A tyrosine on one helix of the target stood out in this site, its aromatic ring flanked by a methionine and a leucine, with charged side chains around the rim. The target was a calponin-homology domain of fimbrin-2, an actin-bundling protein of Arabidopsis thaliana, and the binder was a 115-residue nanobody.

Target sequence: EITDADILEWANAKVRNNGCKTRMYSFRDKSLSDGVFFLELLSSVQPRSVNWSLVTNGVTDEEKKMNATYVISIARKLGCSIFLLPEDIIEVNQKMMLTLTASIMYWTL

Starting nanobody: QLQLVESGGGLVQAGGSMRLSCAASRNIAIYMYGWHRQAPGKQRELVAKIFEDVEIYADSVKGRFTISRDNTKNTVYLQMNSLKVEDTAVYYCAATSMFSFDEYWGQGTQVTVSS

Modelled complex:
Amino acid sequence: EITDADILEWANAKVRNNGCKTRMYSFRDKSLSDGVFFLELLSSVQPRSVNWSLVTNGVTDEEKKMNATYVISIARKLGCSIFLLPEDIIEVNQKMMLTLTASIMYWTL
Amino acid sequence: QLQLVESGGGLVQAGGSMRLSCAASRNIAIYMYGWHRQAPGKQRELVAKIFEDVEIYADSVKGRFTISRDNTKNTVYLQMNSLKVEDTAVYYCAATSMFSFDEYWGQGTQVTVSS
């Protein structure tokens, strides 16, 4: 049985093992709002899935929305089951953060 | 390969308006598009970019320039209002594939703003 904690640890392990310094402390982690953790996660599960020249600094709302939109576009292209909007990432909707992470994990299995 | 051809540049008085067009050789829906410019002696800089419904602008052009696209015409536009002499540059259309590392650039169009 896979728990929320298992999914969290899986995601952090993937990002860490890819050499990235970012970490998700919980599914309510406000740092998720700029989309960068999920871009790192997608890059970790599929090499060359993220063109980093397209990634913004994530400081302004528009920059965050660009990154969040990119996360969803990549996940959808890979075939992940995506049921969230960019706003769910920007607002750090806990259920949607769990759902997005689990969808990526499930895609890798 | 995707080909990009810019048009609409020329000479314009300060305070005037100009619209640049970037015609793409095929469907543009899967690309992030940008307008960049390069003034004499300066590095090329981002002016505006668009992906889906998200637009991002350089601070120097916010409120004056608008990027848009028409997927049915495979064309990206840059509407430039309240032009200033410092907007003088060669303007380049660029497209970056969202799902590969391919980048495409037009040859550029000159915009000259006179006082």
């Amino acid at each position: 049985e896979i728990t929320d904690a298992d999914i969290l640890e899986w995601a952090n392990a993937k990002v860490r093992n890819n050499g990235c310094k970012t970490r998700m402390y919980s599914f309510r982690d406000k740092s998720l709002s700029d989309g960068v953790f999920f871009l790192e996660l997608l890059s970790s599960v599929q090499p060359r899935s993220v063109n980093w020249s397209l990634v913004t600094n994530g400081v302004t709302d528009e920059e965050k929305k660009m990154n969040a939109t990119y996360v969803i576009s990549i996940a959808r292209k890979l075939g992940c089951s995506i049921f969230l909007l960019p706003e769910d990432i920007i607002e750090v909707n806990q259920k949607m953060m769990l759902t997005l992470t689990a969808s990526i994990m499930y895609w890798t299995l | 390969q995707l080909q990009l051809v810019e048009s609409g540049g020329g000479l314009v008085q300060a305070g005037g308006s100009m619209r640049l067009s970037c015609a793409a050789s095929r469907n543009i829906a899967i690309y992030m598009y940008g307008w960049h410019r390069q003034a004499p002696g300066k590095q090329r800089e981002l002016v505006a970019k668009i992906f889906e419904d998200v637009e991002i602008y350089a601070d120097s052009v916010k409120g004056r320039f608008t990027i848009s696209r028409d997927n049915t015409k495979n064309t990206v536009y840059l509407q430039m209002n309240s032009l200033k002499v410092e907007d003088t540059a060669v303007y380049y259309c660029a497209a970056t594939s969202m799902f590969s590392f391919d980048e495409y650039w037009g040859q550029g169009t000159q915009v000259t703003v006179s006082s």

Residues were numbered sequentially along each chain, not by an antibody scheme. Every structure and outcome below was computed, and none was measured in an assay.

## Mutant 1

Introducing Asp53Asn + Thr96Ile into the starting nanobody, the first parent, lowered its predicted affinity. Asp53 in CDR2 had formed a salt bridge with target Lys65, and Thr96 in CDR3 had rested against target Leu54. The mutant could not be placed reliably on the target. Removing the charge may have cost the salt bridge, but the effects of the two changes could not be separated.

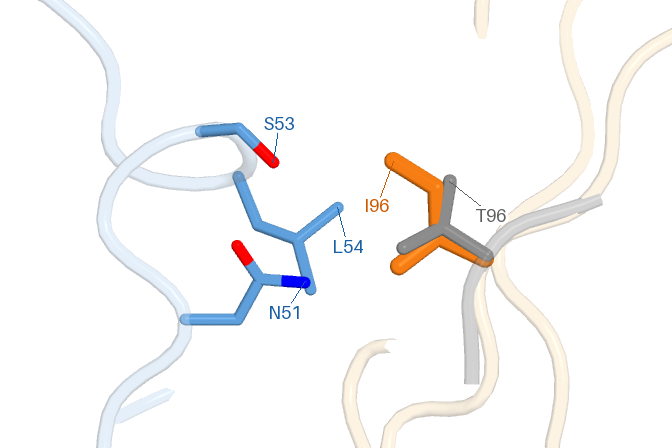
Thr96Ile near target Asn51, Ser53 and Leu54, with the mutant laid onto the parent's pose, the old side chain gray, the new one orange and target residues blue. Only one of the repeated predictions is pictured each time, with dashes for its possible hydrogen bonds; only those that persist from model to model count as bonds in the text.

## Mutant 2

Predicted binding after Phe51Leu + Met98Leu was greatly improved. In CDR2, Phe51 had touched target Met66, Thr69 and Ser73, whereas Leu51 exchanged Ser73 for the central tyrosine, Tyr70. In CDR3, Leu98 kept the methionine's packing and backbone hydrogen bond with Tyr70 but lost target Leu54. The smaller side chain at 51 plausibly fitted the helix better, although neither change was tested alone. This mutant became the parent.

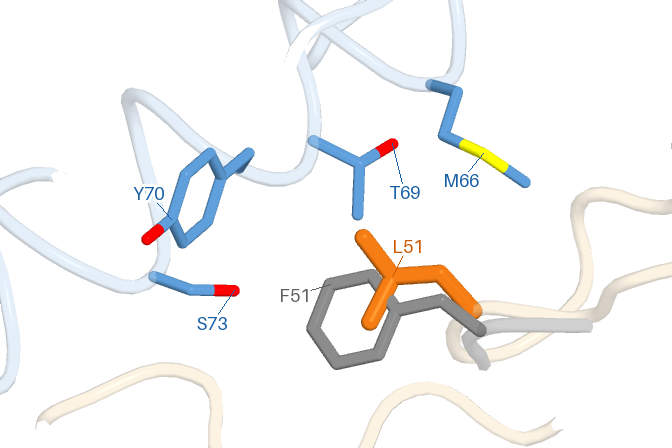
Phe51Leu beside target Met66, Thr69, Tyr70 and Ser73.

## Mutant 3

The binder bearing Ile30Glu was predicted to stick far better than the parent. Ile30 in CDR1 had made no lasting contact, while Glu30 formed a salt bridge with target Lys77. Binder Phe99 also picked up target Ile74. The gain belonged to this single change, probably because an idle hydrophobic side chain gave way to a carboxylate within reach of a positive charge. Glu30 was carried forward.

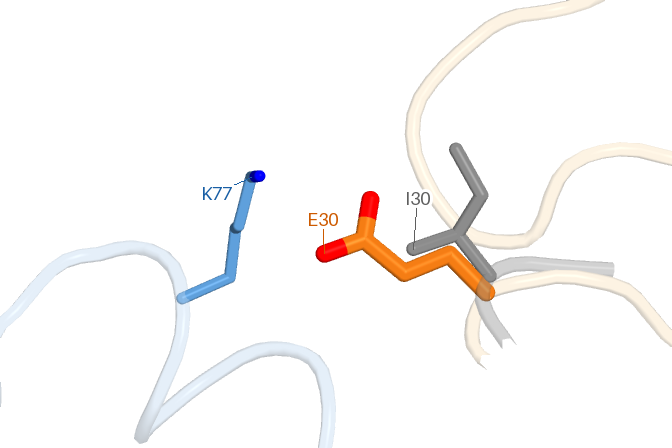
Ile30Glu beside target Lys77.

## Mutant 4

The Tyr33Leu + Glu55Pro + Leu98Met mutant outperformed the parent in modelled binding. The restored Met98 regained target Leu54 while holding Tyr70. Position 33 had no steady contact before or after, and position 55 still only grazed target Glu62. Elsewhere, binder Ser100 gained a backbone hydrogen bond to target Asn51, and binder Met32 lost target Met66. Methionine's longer reach may have helped, but so might indirect effects of the other changes on loop shape. All three passed into the new parent.

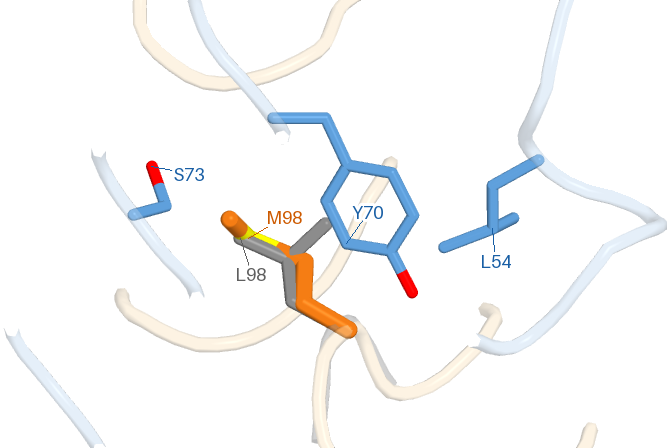
Leu98Met with target Leu54, Tyr70 and Ser73.

## Mutant 5

Introducing Glu30Leu + Ser97Arg + Ser100Ala sharply lowered the computed affinity. The nanobody adopted another pose, with Leu30 against target Leu109, Arg97 brushing target Ile2 and Ala100 making no steady contact. Both the salt bridge to target Lys77 and the backbone hydrogen bond to target Asn51 were gone. Losing the acid at 30 was a likely contributor, given its effect in mutant 3.

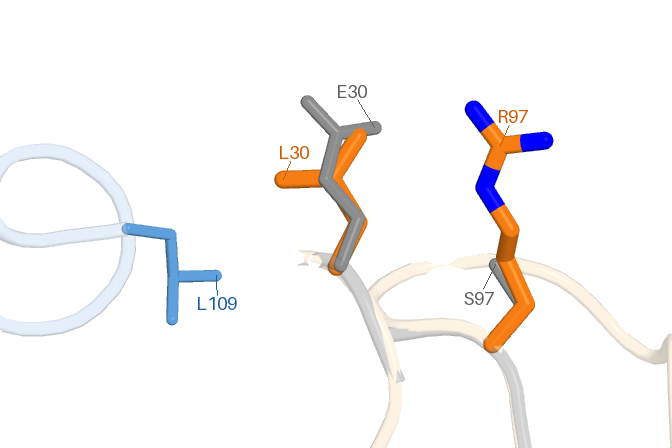
Glu30Leu + Ser97Arg with target Leu109, the parent laid onto the mutant's pose.

## Mutant 6

After Ser97His, predicted binding was essentially unchanged. Like the serine, the histidine made only glancing contact with target Asn51 and Leu54. This CDR3 position apparently had room for a ring but offered it little to grip. The parent kept Ser97.

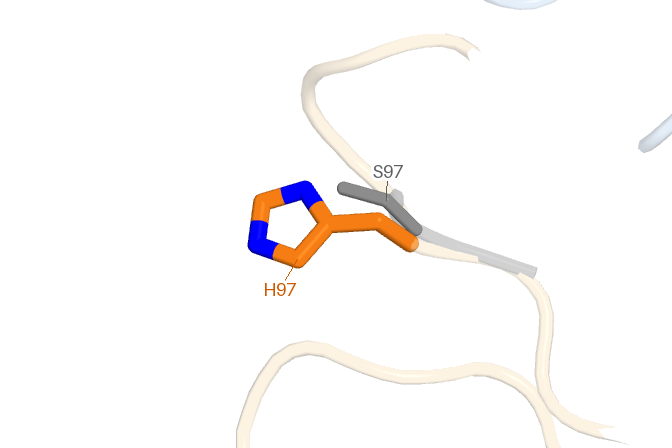
Ser97His, with no target residue close enough to be drawn.

## Mutant 7

The binder bearing Phe99Leu + Ser100Gln + Phe101Glu was expected to stick far worse than the parent. Leu99 retained target Ile74 and Lys77 but traded Ser73 for Ser49. Gln100 preserved the backbone hydrogen bond to target Asn51. Phe101 had lain against target Arg48 and Asn51, whereas Glu101 only skimmed Asn51.

Binder Leu51 also lost target Thr69. New packing of binder Glu30 against Lys77 and a backbone hydrogen bond from binder Ser97 to Asn51 did not compensate. Removing both CDR3 phenylalanines probably gave up too much buried surface, though the share of each was unresolved.

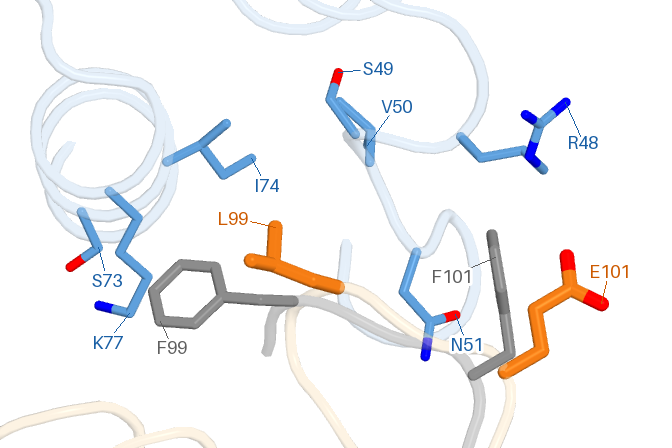
Phe99Leu + Phe101Glu among target Arg48, Ser49, Asn51, Ser73, Ile74 and Lys77.

## Mutant 8

The Ile56Arg + Phe99Asp mutant fell far short of the parent in predicted binding. Ile56 had packed against target Glu62, Glu63 and Met66, and Phe99 against target Ser73, Ile74 and Lys77. Although the new charges looked complementary to those neighbours, the pose changed: Arg56 paired with target Asp88 and Glu91, and Asp99 found no stable partner. This suggested that nonpolar packing mattered more than charge matching at one or both positions.

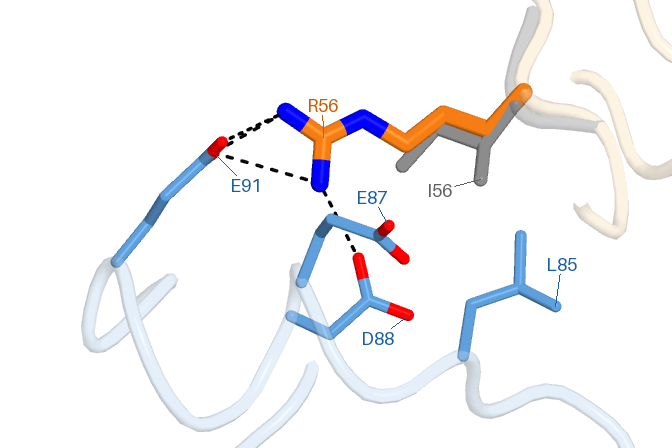
Ile56Arg with target Leu85, Glu87, Asp88 and Glu91, the parent laid onto the mutant's pose.

## Mutant 9

Introducing Ile56Val left the predicted affinity about where it was. Valine reached the same target residues, Glu62, Glu63 and Met66, so a branched hydrophobic side chain shorter by one carbon seemed sufficient. The parent retained Ile56.

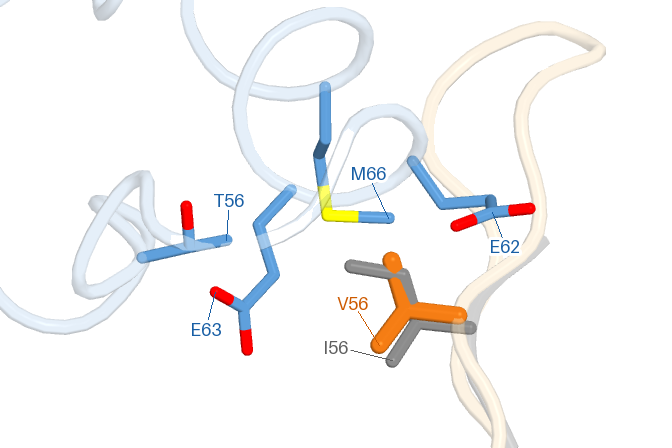
Ile56Val beside target Thr56, Glu62, Glu63 and Met66.

## Mutant 10

Computed binding after Glu30Gln + Ile50Met + Phe101Thr was greatly reduced. The pose changed, and none of the new side chains held a steady contact. In the parent, Glu30 had paired with target Lys77, Ile50 had grazed target Met66, and Phe101 had covered target Arg48 and Asn51. Glutamine resembles glutamate in shape but lacks its charge, so the missing salt bridge was one plausible cause.

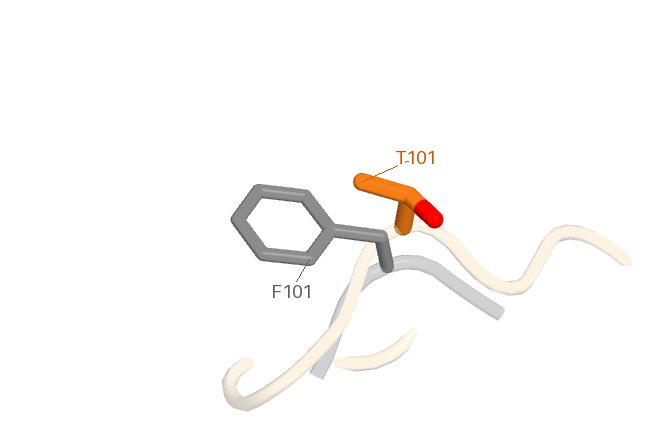
Phe101Thr, with the parent laid onto the mutant's pose and no target residue near enough to be drawn.

## Mutant 11

The binder bearing Lys49Trp + Phe99Glu + Phe101Leu was predicted to hold the target far less well than the parent. No dependable pose emerged, leaving only the old contacts to interpret. Lys49 had leaned on target Met66, and the two phenylalanines had spanned target Ser73, Ile74, Lys77, Arg48 and Asn51. Crowding by tryptophan or loss of aromatic packing could each have contributed.

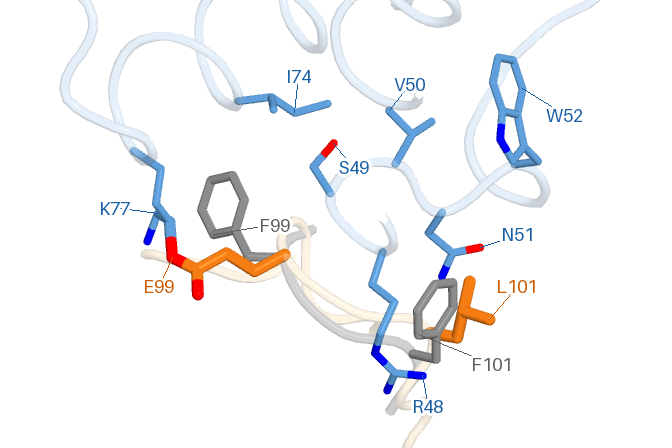
Phe99Glu + Phe101Leu with target Arg48, Ser49, Asn51, Trp52, Ile74 and Lys77.

## Mutant 12

The Lys49Val + Ile50Tyr + Phe101Tyr mutant underperformed the parent by a wide margin in modelled binding. Its placement was too uncertain for contacts to explain the result. The changes shortened the side chain that had met target Met66, enlarged its neighbour, and added a hydroxyl to the ring that had faced target Arg48 and Asn51.

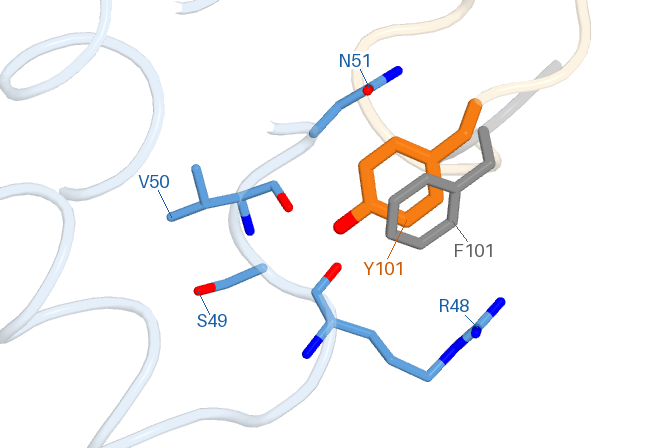
Phe101Tyr near target Arg48, Ser49, Val50 and Asn51, the mutant laid onto the parent's pose.

## Mutant 13

Introducing Ile56Lys + Met98Phe caused a large drop in predicted affinity. In the resulting pose, Lys56 had no steady contact, and Phe98 lay against target Ile2, Met105, Tyr106 and Leu109 instead of Leu54 and Tyr70. A rigid ring may have fitted poorly where flexible methionine had lain. Equally, a positive charge at 56 may have disrupted packing against target Met66, as was possible in mutant 8.

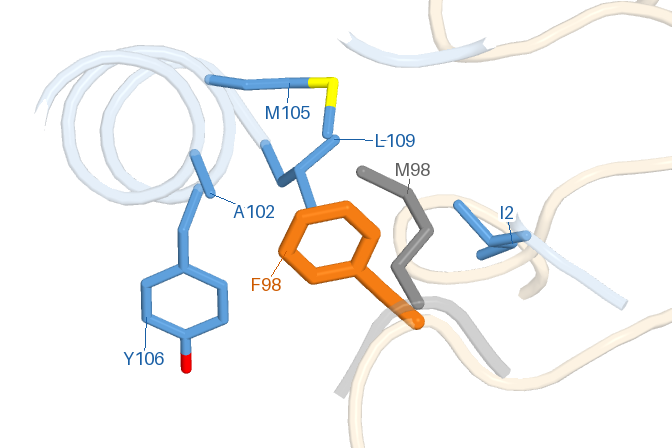
Met98Phe with target Ile2, Met105, Tyr106 and Leu109, the parent laid onto the mutant's pose.

## Mutant 14

After Met32Phe + Lys49Val + Ile56Val, predicted binding was much weaker. Met32 had touched target Leu54, and Phe32 added Met66, Thr69 and Tyr70. Val49 still met target Met66, and Val56 added target Thr56 to its existing contacts. However, binder Glu30 lost its salt bridge to target Lys77, binder Glu52 its hydrogen bond to target Ser73, and binder Met98 its contact with Leu54.

Since Ile56Val alone had been neutral, suspicion fell on the other two changes. The ring at 32 may have gained local packing by pushing neighbouring contacts apart.

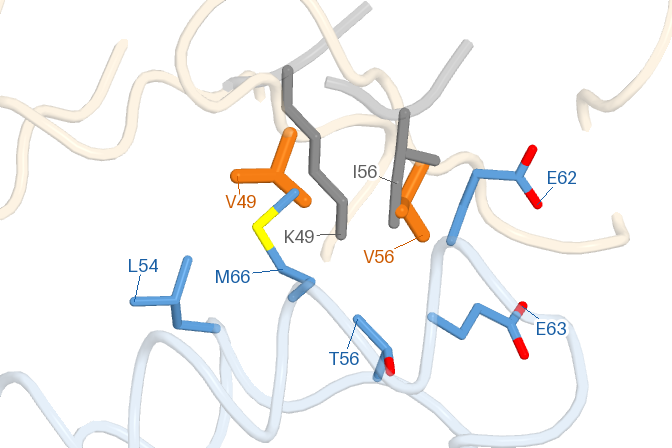
Lys49Val + Ile56Val with target Leu54, Thr56, Glu62, Glu63 and Met66.

## Mutant 15

The binder bearing Glu30Trp was computed to stick far worse than the parent. The salt bridge with target Lys77 disappeared, and the nanobody moved to a pose with Trp30 against target Leu109. Together with mutant 3, this single change suggested that the acid helped to set the binder's orientation, a role that hydrophobic bulk did not fill.

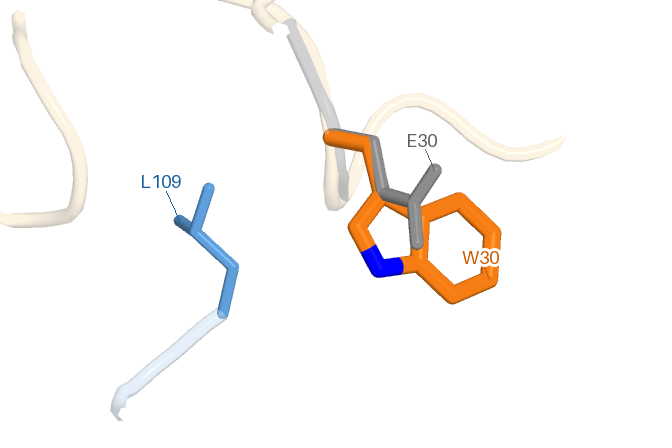
Glu30Trp with target Leu109, the parent laid onto the mutant's pose.

## Mutant 16

The Lys49Leu + Pro55Arg mutant lagged far behind the parent in predicted binding. Leu49 lost the lysine's contact with target Met66. Arg55 only brushed target Glu62, as proline had, along with Met66, and formed no salt bridge. Binder Met32 regained Met66, but binder Leu51 lost target Thr69 and binder Ser100 lost its backbone hydrogen bond to target Asn51. Either change may have unsettled CDR2, with effects reaching CDR3.

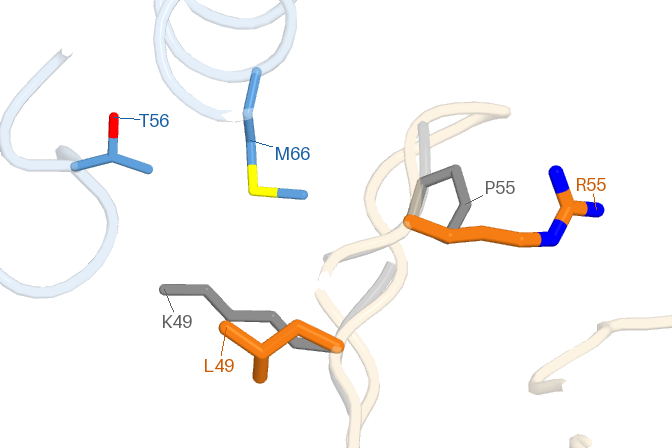
Lys49Leu + Pro55Arg near target Thr56 and Met66.

## Mutant 17

Introducing Thr96Gln + Phe101Asp kept the predicted affinity about level with the parent's. Gln96 stayed against target Leu54 and added a hydrogen bond to target Ser53. Asp101 lost target Arg48 and scarcely reached Asn51, while binder Ser97 gained a backbone hydrogen bond to that asparagine. The new hydrogen bonds may have offset the lost packing, or the ring at 101 may have contributed little. Neither change was carried forward.

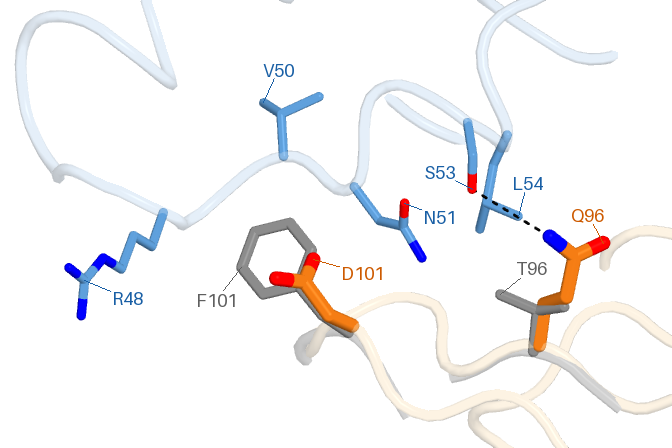
Thr96Gln + Phe101Asp with target Arg48, Val50, Asn51, Ser53 and Leu54.

## The best design

Mutant 4 was the best design of the series, with predicted binding far better than that of the starting nanobody. It differed from the start by Ile30Glu + Tyr33Leu + Phe51Leu + Glu55Pro, position 98 having returned to methionine, and its interface was modelled with confidence.

Final sequence: QLQLVESGGGLVQAGGSMRLSCAASRNIAEYMLGWHRQAPGKQRELVAKILEDVPIYADSVKGRFTISRDNTKNTVYLQMNSLKVEDTAVYYCAATSMFSFDEYWGQGTQVTVSS

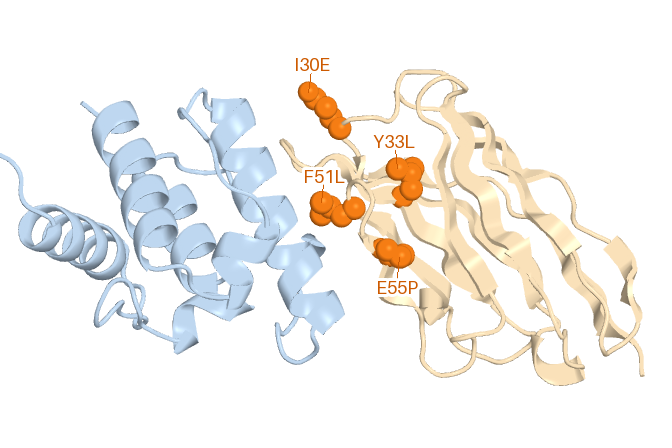
The final complex, with the target pale blue, the binder pale orange and the side chains that differ from the start shown as orange spheres.

## What the predictions favored

The predictions favored a hydrophobic centre of moderately sized side chains over target Leu54, Met66 and Tyr70. Binder Leu51 and Met98 met the tyrosine, Met98 also through a backbone hydrogen bond. Binder Met32, Thr96 and Met98 covered Leu54, while binder Lys49, Val54 and Ile56 joined Leu51 around Met66. Valine served equally well at 56.

At the rim, the clearest preference was for glutamate at binder position 30, opposite target Lys77, supported by single changes both to and from it. Binder Phe99 supplied aromatic packing against target Ser73, Ile74 and Lys77, and hydrogen bonds linked binder Glu52 to Ser73 and binder Ser100 to target Asn51. Position 97 accepted histidine, and 101 accepted aspartate when accompanied by Gln96.

The results argued most directly against removing the acid at 30. Replacing Lys49 or Phe99, placing a positive charge at 56, or putting phenylalanine at 32 or 98 also looked best avoided, although each was seen only alongside other changes. Extra packing was not favored when it came at the expense of the salt bridge and its neighbouring contacts.